The target was a DNA repair protein from Pseudomonadota, or possibly one domain of it: MNTMTVDDFHATIEFDPELDMFRGEILGLNGGADFYGKNPKELRTELKRSLQTFLDVCKEKGIEPRRHIA

The starting nanobody, numbered sequentially along its chain, was: QVQLVESGGGLVQPGGSLRLSCAASGFTDRRYWFNWYRQVPGQGLEWVTSISRFNSIDYADSVKGRFTVSRDNPKSTVSLQMNSLKPEDTGVYYCMAELTLGGPEVHWGQGTQVTVSS

Folding the sequences together gives this model.
């Protein structure tokens, strides 16, 4: 399992053969955020963009962004 | 031109069931990540469930075992089956779609009211 981390957010990375790209999925969110890239540099850039979009939406809507473990 | 329209809300007694639908238009939903959120009175939105484009599903603990999300990509619809409803489930339910390929996009529906009361 391939993982990537930005600002304490973890994502899993898998190859998507239908799109011939890598897909990342950010874990532990009260919502969903994924991203796509062809190489590690592009993946990190797109992870940051997707995460920032999700966090901005959470701030706007009053959503707690991270899942809490009971 | 992307639009989401929720339907299926209403008034139901505790222990009852409702099925919400979210109809998507103006895009293919096979690439969208769909979410359901609900508006808690006097607070922000609470996450309910998510379903990815690969049908990976997750639920908030408060609804796990009672709610089931599904999607029908050919019909561009997402459904939320809500069983064993409680007064605490009362709120406005919003469907949200997220697409990241080609740049991040987030789209919201108008909401549908669910009221659970005797």
């Amino acid at each position: 399992m391939n993982t990537m981390t930005v600002d304490d957010f973890h994502a899993t990375i898998e190859f998507d053969p239908e799109l011939d790209m890598f897909r990342g999925e950010i874990l532990g969110l009260n919502g969903g955020a994924d991203f796509y890239g062809k190489n590690p540099k592009e993946l990190r850039t797109e992870l940051k963009r997707s995460l920032q979009t999700f966090l901005d939406v959470c701030k706007e809507k009053g959503i707690e962004p991270r899942r809490h473990i009971a | 031109q992307v639009q989401l329209v929720e339907s299926g809300g209403g008034l139901v007694q505790p222990g009852g069931s409702l099925r919400l639908s979210c109809a998507a238009s103006g895009f293919t939903d096979r690439r969208y990540w769909f979410n359901w959120y609900r508006q808690v009175p006097g607070q922000g939105l609470e996450w309910v469930t998510s379903i990815s484009r690969f049908n990976s599903i997750d639920y908030a603990d408060s609804v796990k075992g009672r709610f089931t999300v599904s999607r029908d990509n050919p019909k561009s619809t997402v459904s939320l089956q809500m069983n064993s409803l409680k007064p605490e489930d009362t709120g406005v339910y919003y469907c949200m779609a997220e697409l990241t390929l080609g740049g991040p996009e987030v789209h919201w529906g108008q909401g549908t009211q669910v009221t659970v009361s005797s």

All structures were modelled, and every effect on binding is a prediction rather than a measurement.

The first design, with S to T at position 56 and G to D at position 103, was essentially unchanged in predicted binding. In CDR2, threonine only grazed target E25, as serine had. In CDR3, aspartate lost glycine's marginal contact with target R49 and formed no salt bridge. The starting nanobody remained the parent sequence.

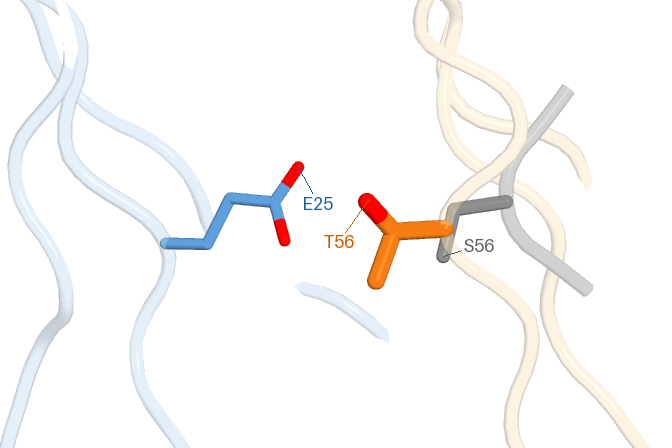
S to T at position 56 beside target E25, with the old side chain gray, the new one orange and the target blue. Dashes in these pictures mark polar contacts in a single prediction; the text follows the consensus of the predictions, so the two can differ.

For N to R at position 35 with D to F at position 58, the computed effect on binding was strongly unfavorable. In CDR1, N35 had hydrogen-bonded to the backbone of target G32, and in CDR2, D58 had formed a salt bridge with target R67. The variant could not be placed reliably on the target, so its new contacts were unknown.

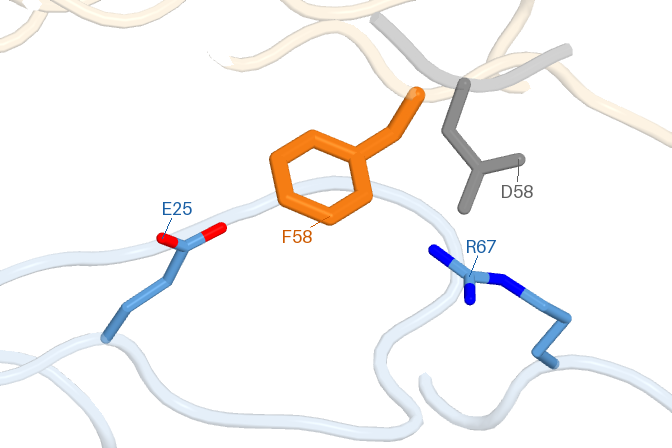
D to F at position 58, with target E25 and R67.

R to K at position 31 and N to Y at position 35, placed in the parent sequence, sharply weakened predicted binding. The CDR1 lysine lost only a faint contact with target L19. Tyrosine kept the bond to target G32 and lay against it and G31, but framework Y37 lost its hydrogen bond to the target N30 backbone. The ring may have been too bulky for this close approach.

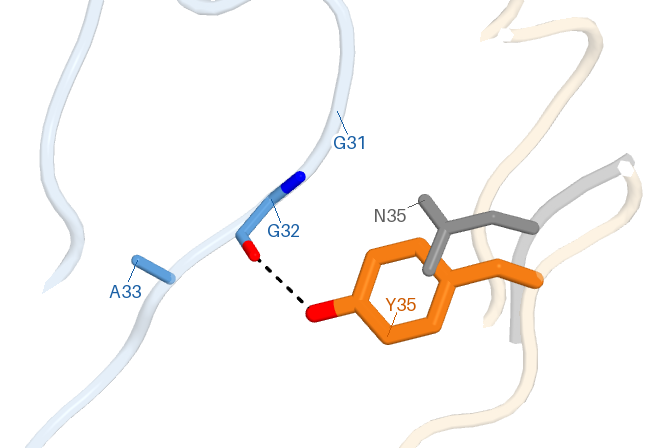
N to Y at position 35, with target G31, G32 and A33.

In predicted binding, the design with W to R at position 33 and T to S at position 100 was improved. The CDR1 tryptophan had rested against the acidic target residues E25 and D34, whereas arginine formed salt bridges with both. The CDR3 serine kept a hydrogen bond to the target D34 backbone and added contact with Y36. Charge pairing plausibly drove the gain, although neither substitution was tested alone. Both entered the parent sequence.

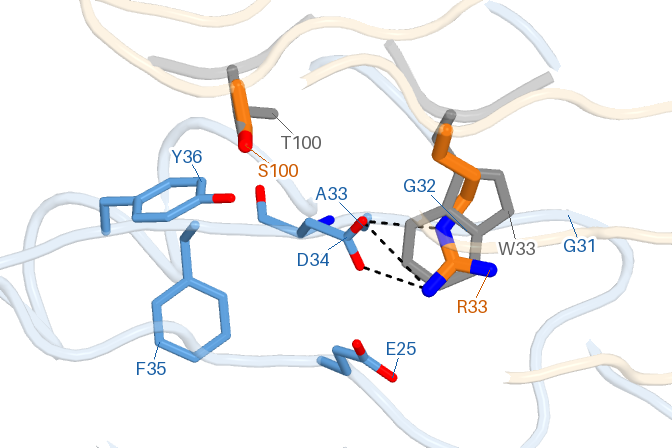
W to R at position 33 and T to S at position 100, with target E25, D34 and Y36.

The expected effect of R to S at position 33, F to E at position 54 and S to K at position 100 was strongly unfavorable. Serine gave up both of arginine's salt bridges. The CDR2 glutamate paired with target R23 but sat near the like charges of D16 and D34, while lysine retained the backbone bond to target D34. Poorer charge matching was a likely cause.

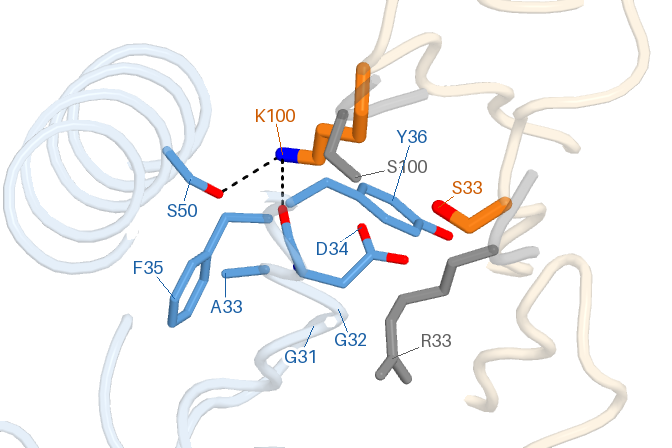
S to K at position 100 and R to S at position 33, with target D34, Y36 and S50.

Introducing E to F at position 98, S to T at position 100 and G to T at position 103, all in CDR3, left modelled binding about where it was. Phenylalanine removed an acid from beside target D34 and packed against target A33, S50, T53 and F54. However, positions 98 and 100 both lost hydrogen bonds to the target D34 backbone, perhaps offsetting that packing. Binder T103 made no lasting contact.

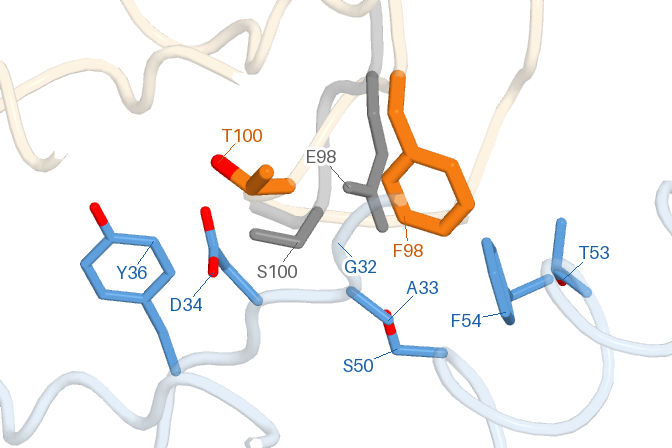
E to F at position 98 and S to T at position 100, with target A33, D34, T53 and F54.

The design with S to K at position 52 and P to D at position 104 was effectively unchanged in predicted binding. In CDR2, lysine formed a salt bridge with target E25, which serine had only brushed, but binder R33 lost its own bridge to that acid. In CDR3, aspartate traded some of proline's packing against a target helix for a salt bridge to R49 and a hydrogen bond to T53. Gains and losses appeared to balance.

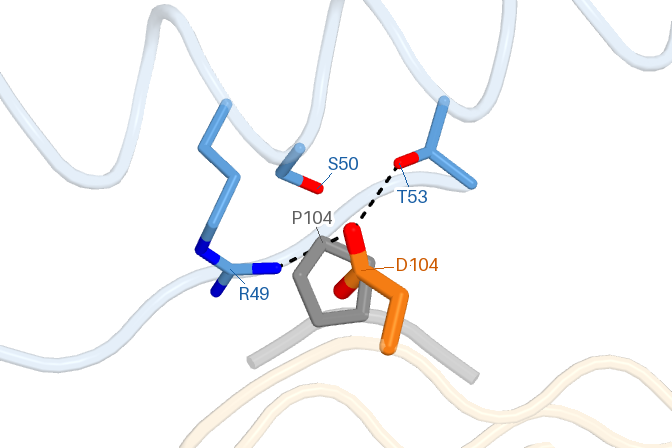
P to D at position 104, with target R49, S50 and T53.

For R to M at position 30, R to Y at position 31 and D to L at position 58, the computed effect was severely unfavorable. Position 30 had no stable contact before or after, and tyrosine preserved the packing against target L19. Leucine could not replace the salt bridge to target R67, and binder R53 lost its pairing with target D16. Such polar losses, largely uncompensated, offered the likeliest explanation.

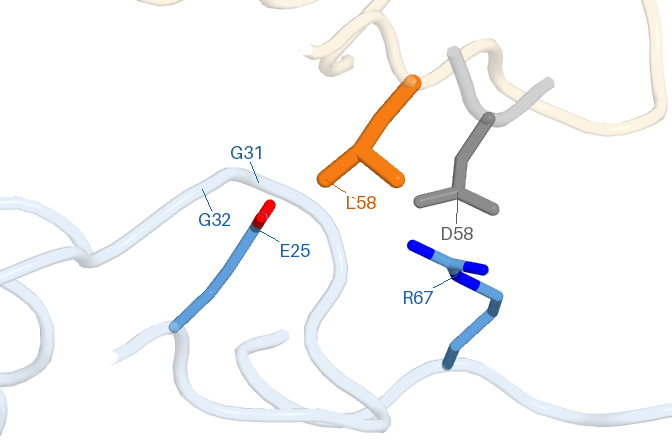
D to L at position 58, with target E25, G31, G32 and R67.

R to F at position 31, D to P at position 58 and L to M at position 101 shifted predicted binding unfavorably. Phenylalanine still lay against target L19, but proline lost the bridge to target R67 and made no replacement contact. The CDR3 methionine reached target M21 and Y36 but no longer L19. Either loss could have contributed.

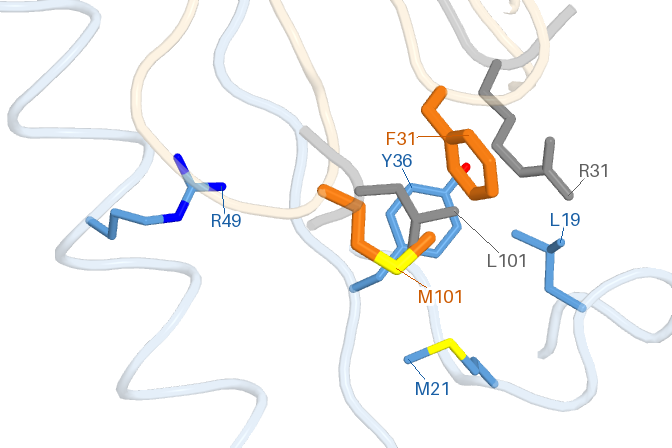
L to M at position 101 and R to F at position 31, with target L19, M21 and Y36.

In modelled binding, the design with R to M at position 53, F to Y at position 54 and E to M at position 98 was improved. Binder M98 replaced an acid near target D34 with nonpolar packing against target A33, S50, T53 and F54. In CDR2, tyrosine stayed against target R23 and hydrogen-bonded to D16, while M53 gave up arginine's salt bridges to target D16 and E18. The new contacts apparently outweighed that loss, although no single substitution could be credited. All three entered the parent sequence.

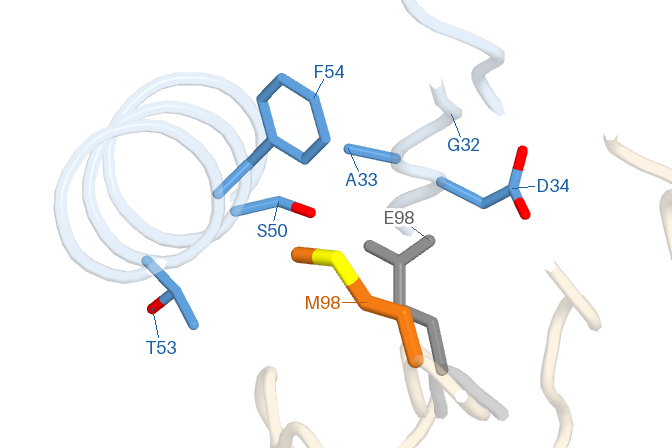
E to M at position 98, with target A33, D34, S50, T53 and F54.

The predicted effect of S to D at position 52 with G to P at position 103 was negligible. Aspartate gained a salt bridge to target R23 but sat near the like charge of E25, so attraction and repulsion may have cancelled. Proline made fuller contact with target R49 than glycine had, without evident benefit.

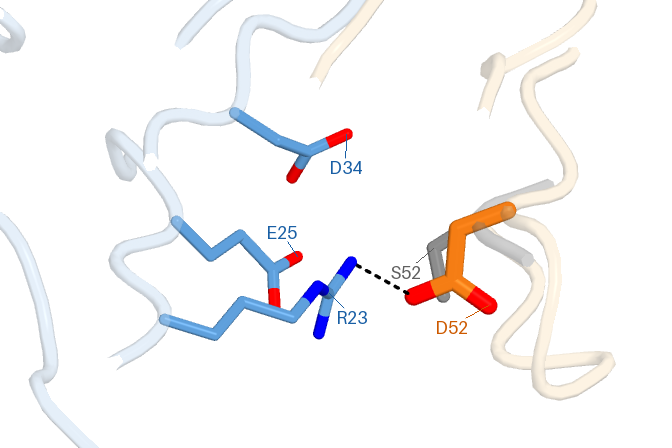
S to D at position 52, with target R23, E25 and D34.

Placing S to T at position 52, S to K at position 100 and L to M at position 101 in the parent sequence weakened computed binding. Threonine remained peripheral, and M101 lost leucine's contact with target M21. Lysine reached target E46 to form a salt bridge, but binder N35 and S50 no longer packed against target G31. The long side chain may have disturbed the surrounding fit.

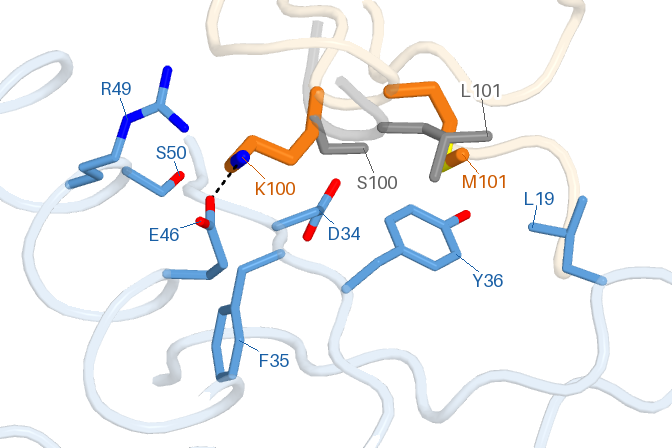
S to K at position 100 and L to M at position 101, with target L19, D34, Y36 and E46.

The design with S to R at position 50, S to T at position 52 and D to N at position 58, all in CDR2, was severely impaired in predicted binding. Arginine exchanged packing against target G31 for a salt bridge to E25, threonine made no lasting contact, and asparagine lost the bridge to target R67. Binder M98 also lost contact with target S50 and F54, suggesting a wider disturbance.

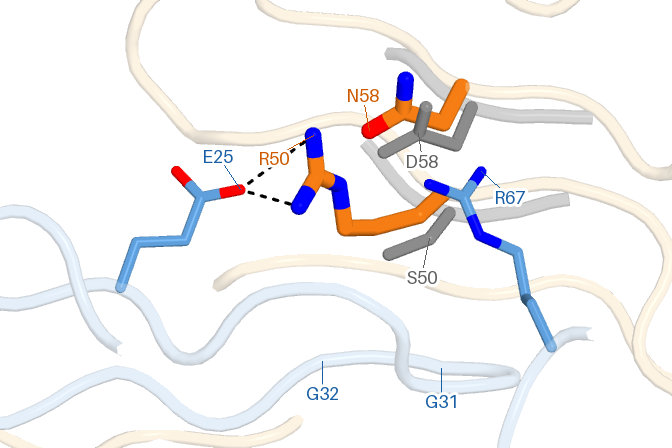
S to R at position 50 and D to N at position 58, with target E25, G31 and R67.

For G to P at position 103 with E to V at position 105, the expected effect on binding was close to null. Proline only skimmed target R49, much as glycine had, and neither residue at position 105 engaged the target. Both CDR3 positions seemed to lie outside the core interface.

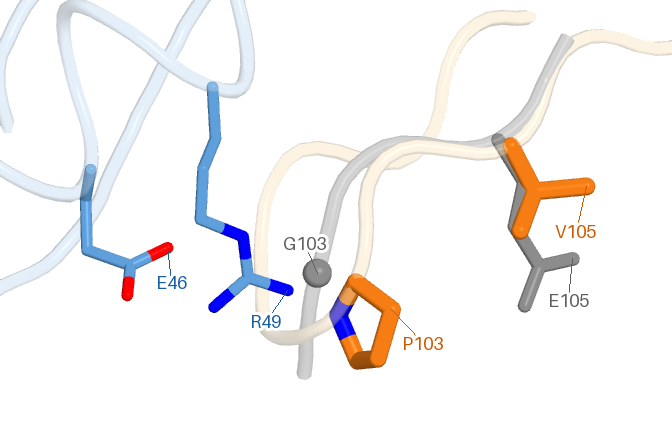
G to P at position 103 and E to V at position 105, with target E46 and R49.

R to I at position 31, S to D at position 52 and N to G at position 55 shifted modelled binding unfavorably. Isoleucine lost arginine's packing against target L19 and Y36, and aspartate again lay near both target R23 and E25. Position 55 made no stable contact, though glycine may have loosened CDR2. Binder M98 also lost its packing against target S50 and T53.

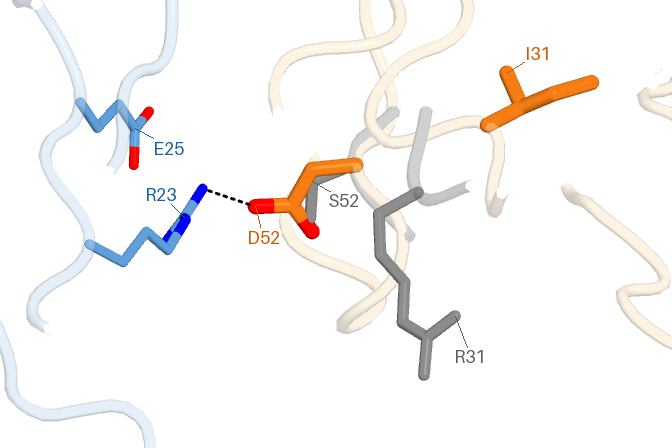
R to I at position 31 and S to D at position 52, with the old binder laid onto the new pose beside target R23 and E25.

The design with M to F at position 98, S to T at position 100 and G to T at position 103 was about unchanged in predicted binding. Phenylalanine covered the same target patch as methionine, T100 kept serine's packing against target D34 and Y36, and position 103 stayed marginal. The patch appeared to accept either large nonpolar side chain.

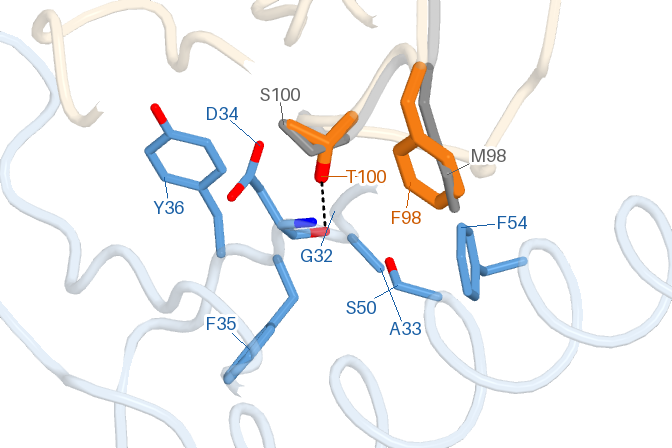
M to F at position 98 and S to T at position 100, with target A33, D34, Y36 and F54.

The computed effect of R to I at position 31, S to D at position 52 and M to F at position 98 was roughly neutral. Isoleucine again gave up packing and aspartate again met mixed charges, but F98 held target A33, S50, T53 and F54. The contrast with the earlier design carrying I31 and D52 could reflect either the phenylalanine or the retained N55.

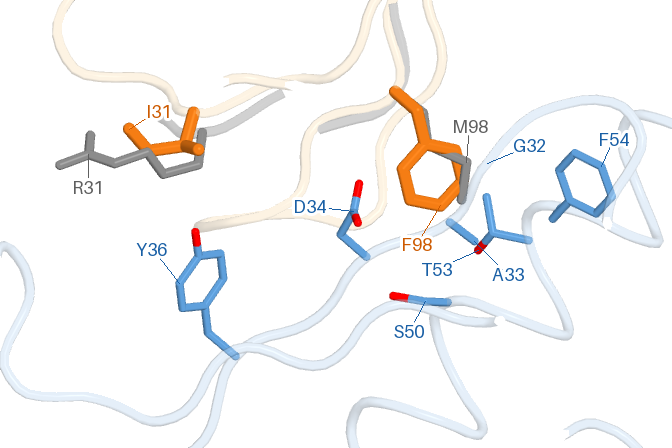
M to F at position 98 and R to I at position 31, with target A33, Y36, S50, T53 and F54.

R to K at position 31 and D to Y at position 58 left predicted binding about where it was. Lysine preserved the packing against target L19 and Y36. Tyrosine lost the salt bridge to target R67 but packed against and hydrogen-bonded to target E25, which may have compensated.

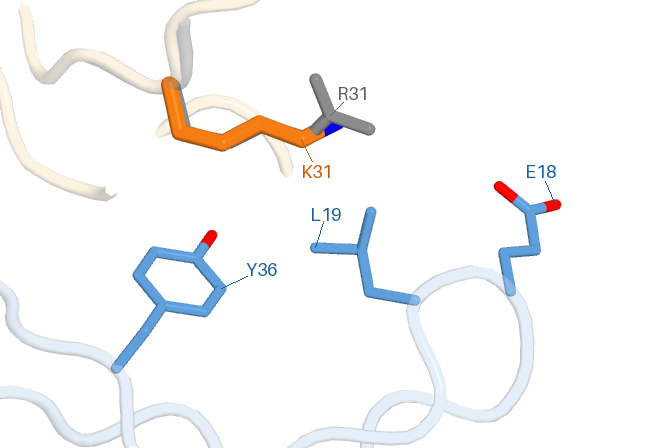
R to K at position 31, with target E18, L19 and Y36.

The best design overall carried W to R at position 33, R to M at position 53, F to Y at position 54, E to M at position 98 and T to S at position 100. Its interface was modelled with confidence, and its predicted binding was far better than that of the starting nanobody.

Its sequence was: QVQLVESGGGLVQPGGSLRLSCAASGFTDRRYRFNWYRQVPGQGLEWVTSISMYNSIDYADSVKGRFTVSRDNPKSTVSLQMNSLKPEDTGVYYCMAMLSLGGPEVHWGQGTQVTVSS

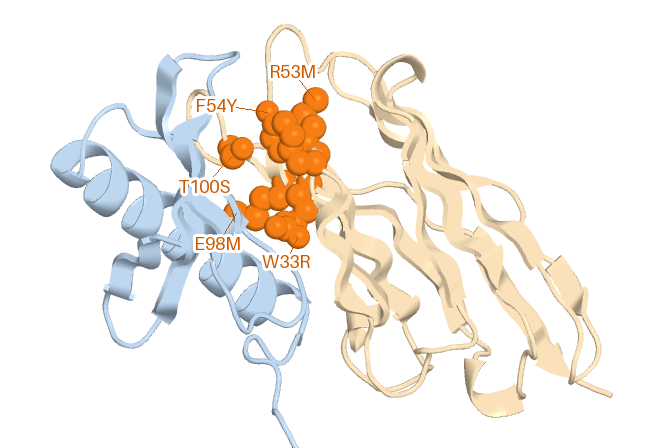
The whole final complex, with the target pale blue, the binder pale orange and the side chains that differ from the start as orange spheres.

Against this target, the predictions favored arginine at binder position 33 to pair with target E25 and D34, and methionine or phenylalanine at position 98 to cover target A33, S50, T53 and F54. They also favored tyrosine at position 54 beside target D16 and R23, serine or threonine at position 100 against target D34, and leucine at position 101 against target L19, M21 and Y36. Position 58 fared best with a polar partner, either aspartate with target R67 or tyrosine with target E25. Binder Y37, L45, W47, V106 and W108 carried much of the remaining interface, around target N30, V57, K61 and I63, but were never varied.

Because substitutions were always tested in groups, these preferences remained inferences. The predictions disfavored designs with bulky residues at positions 35 or 50 near target G31 and G32, lysine at position 100, serine at position 33 together with glutamate at position 54, or a residue at position 58 that lost the salt bridge without gaining another contact.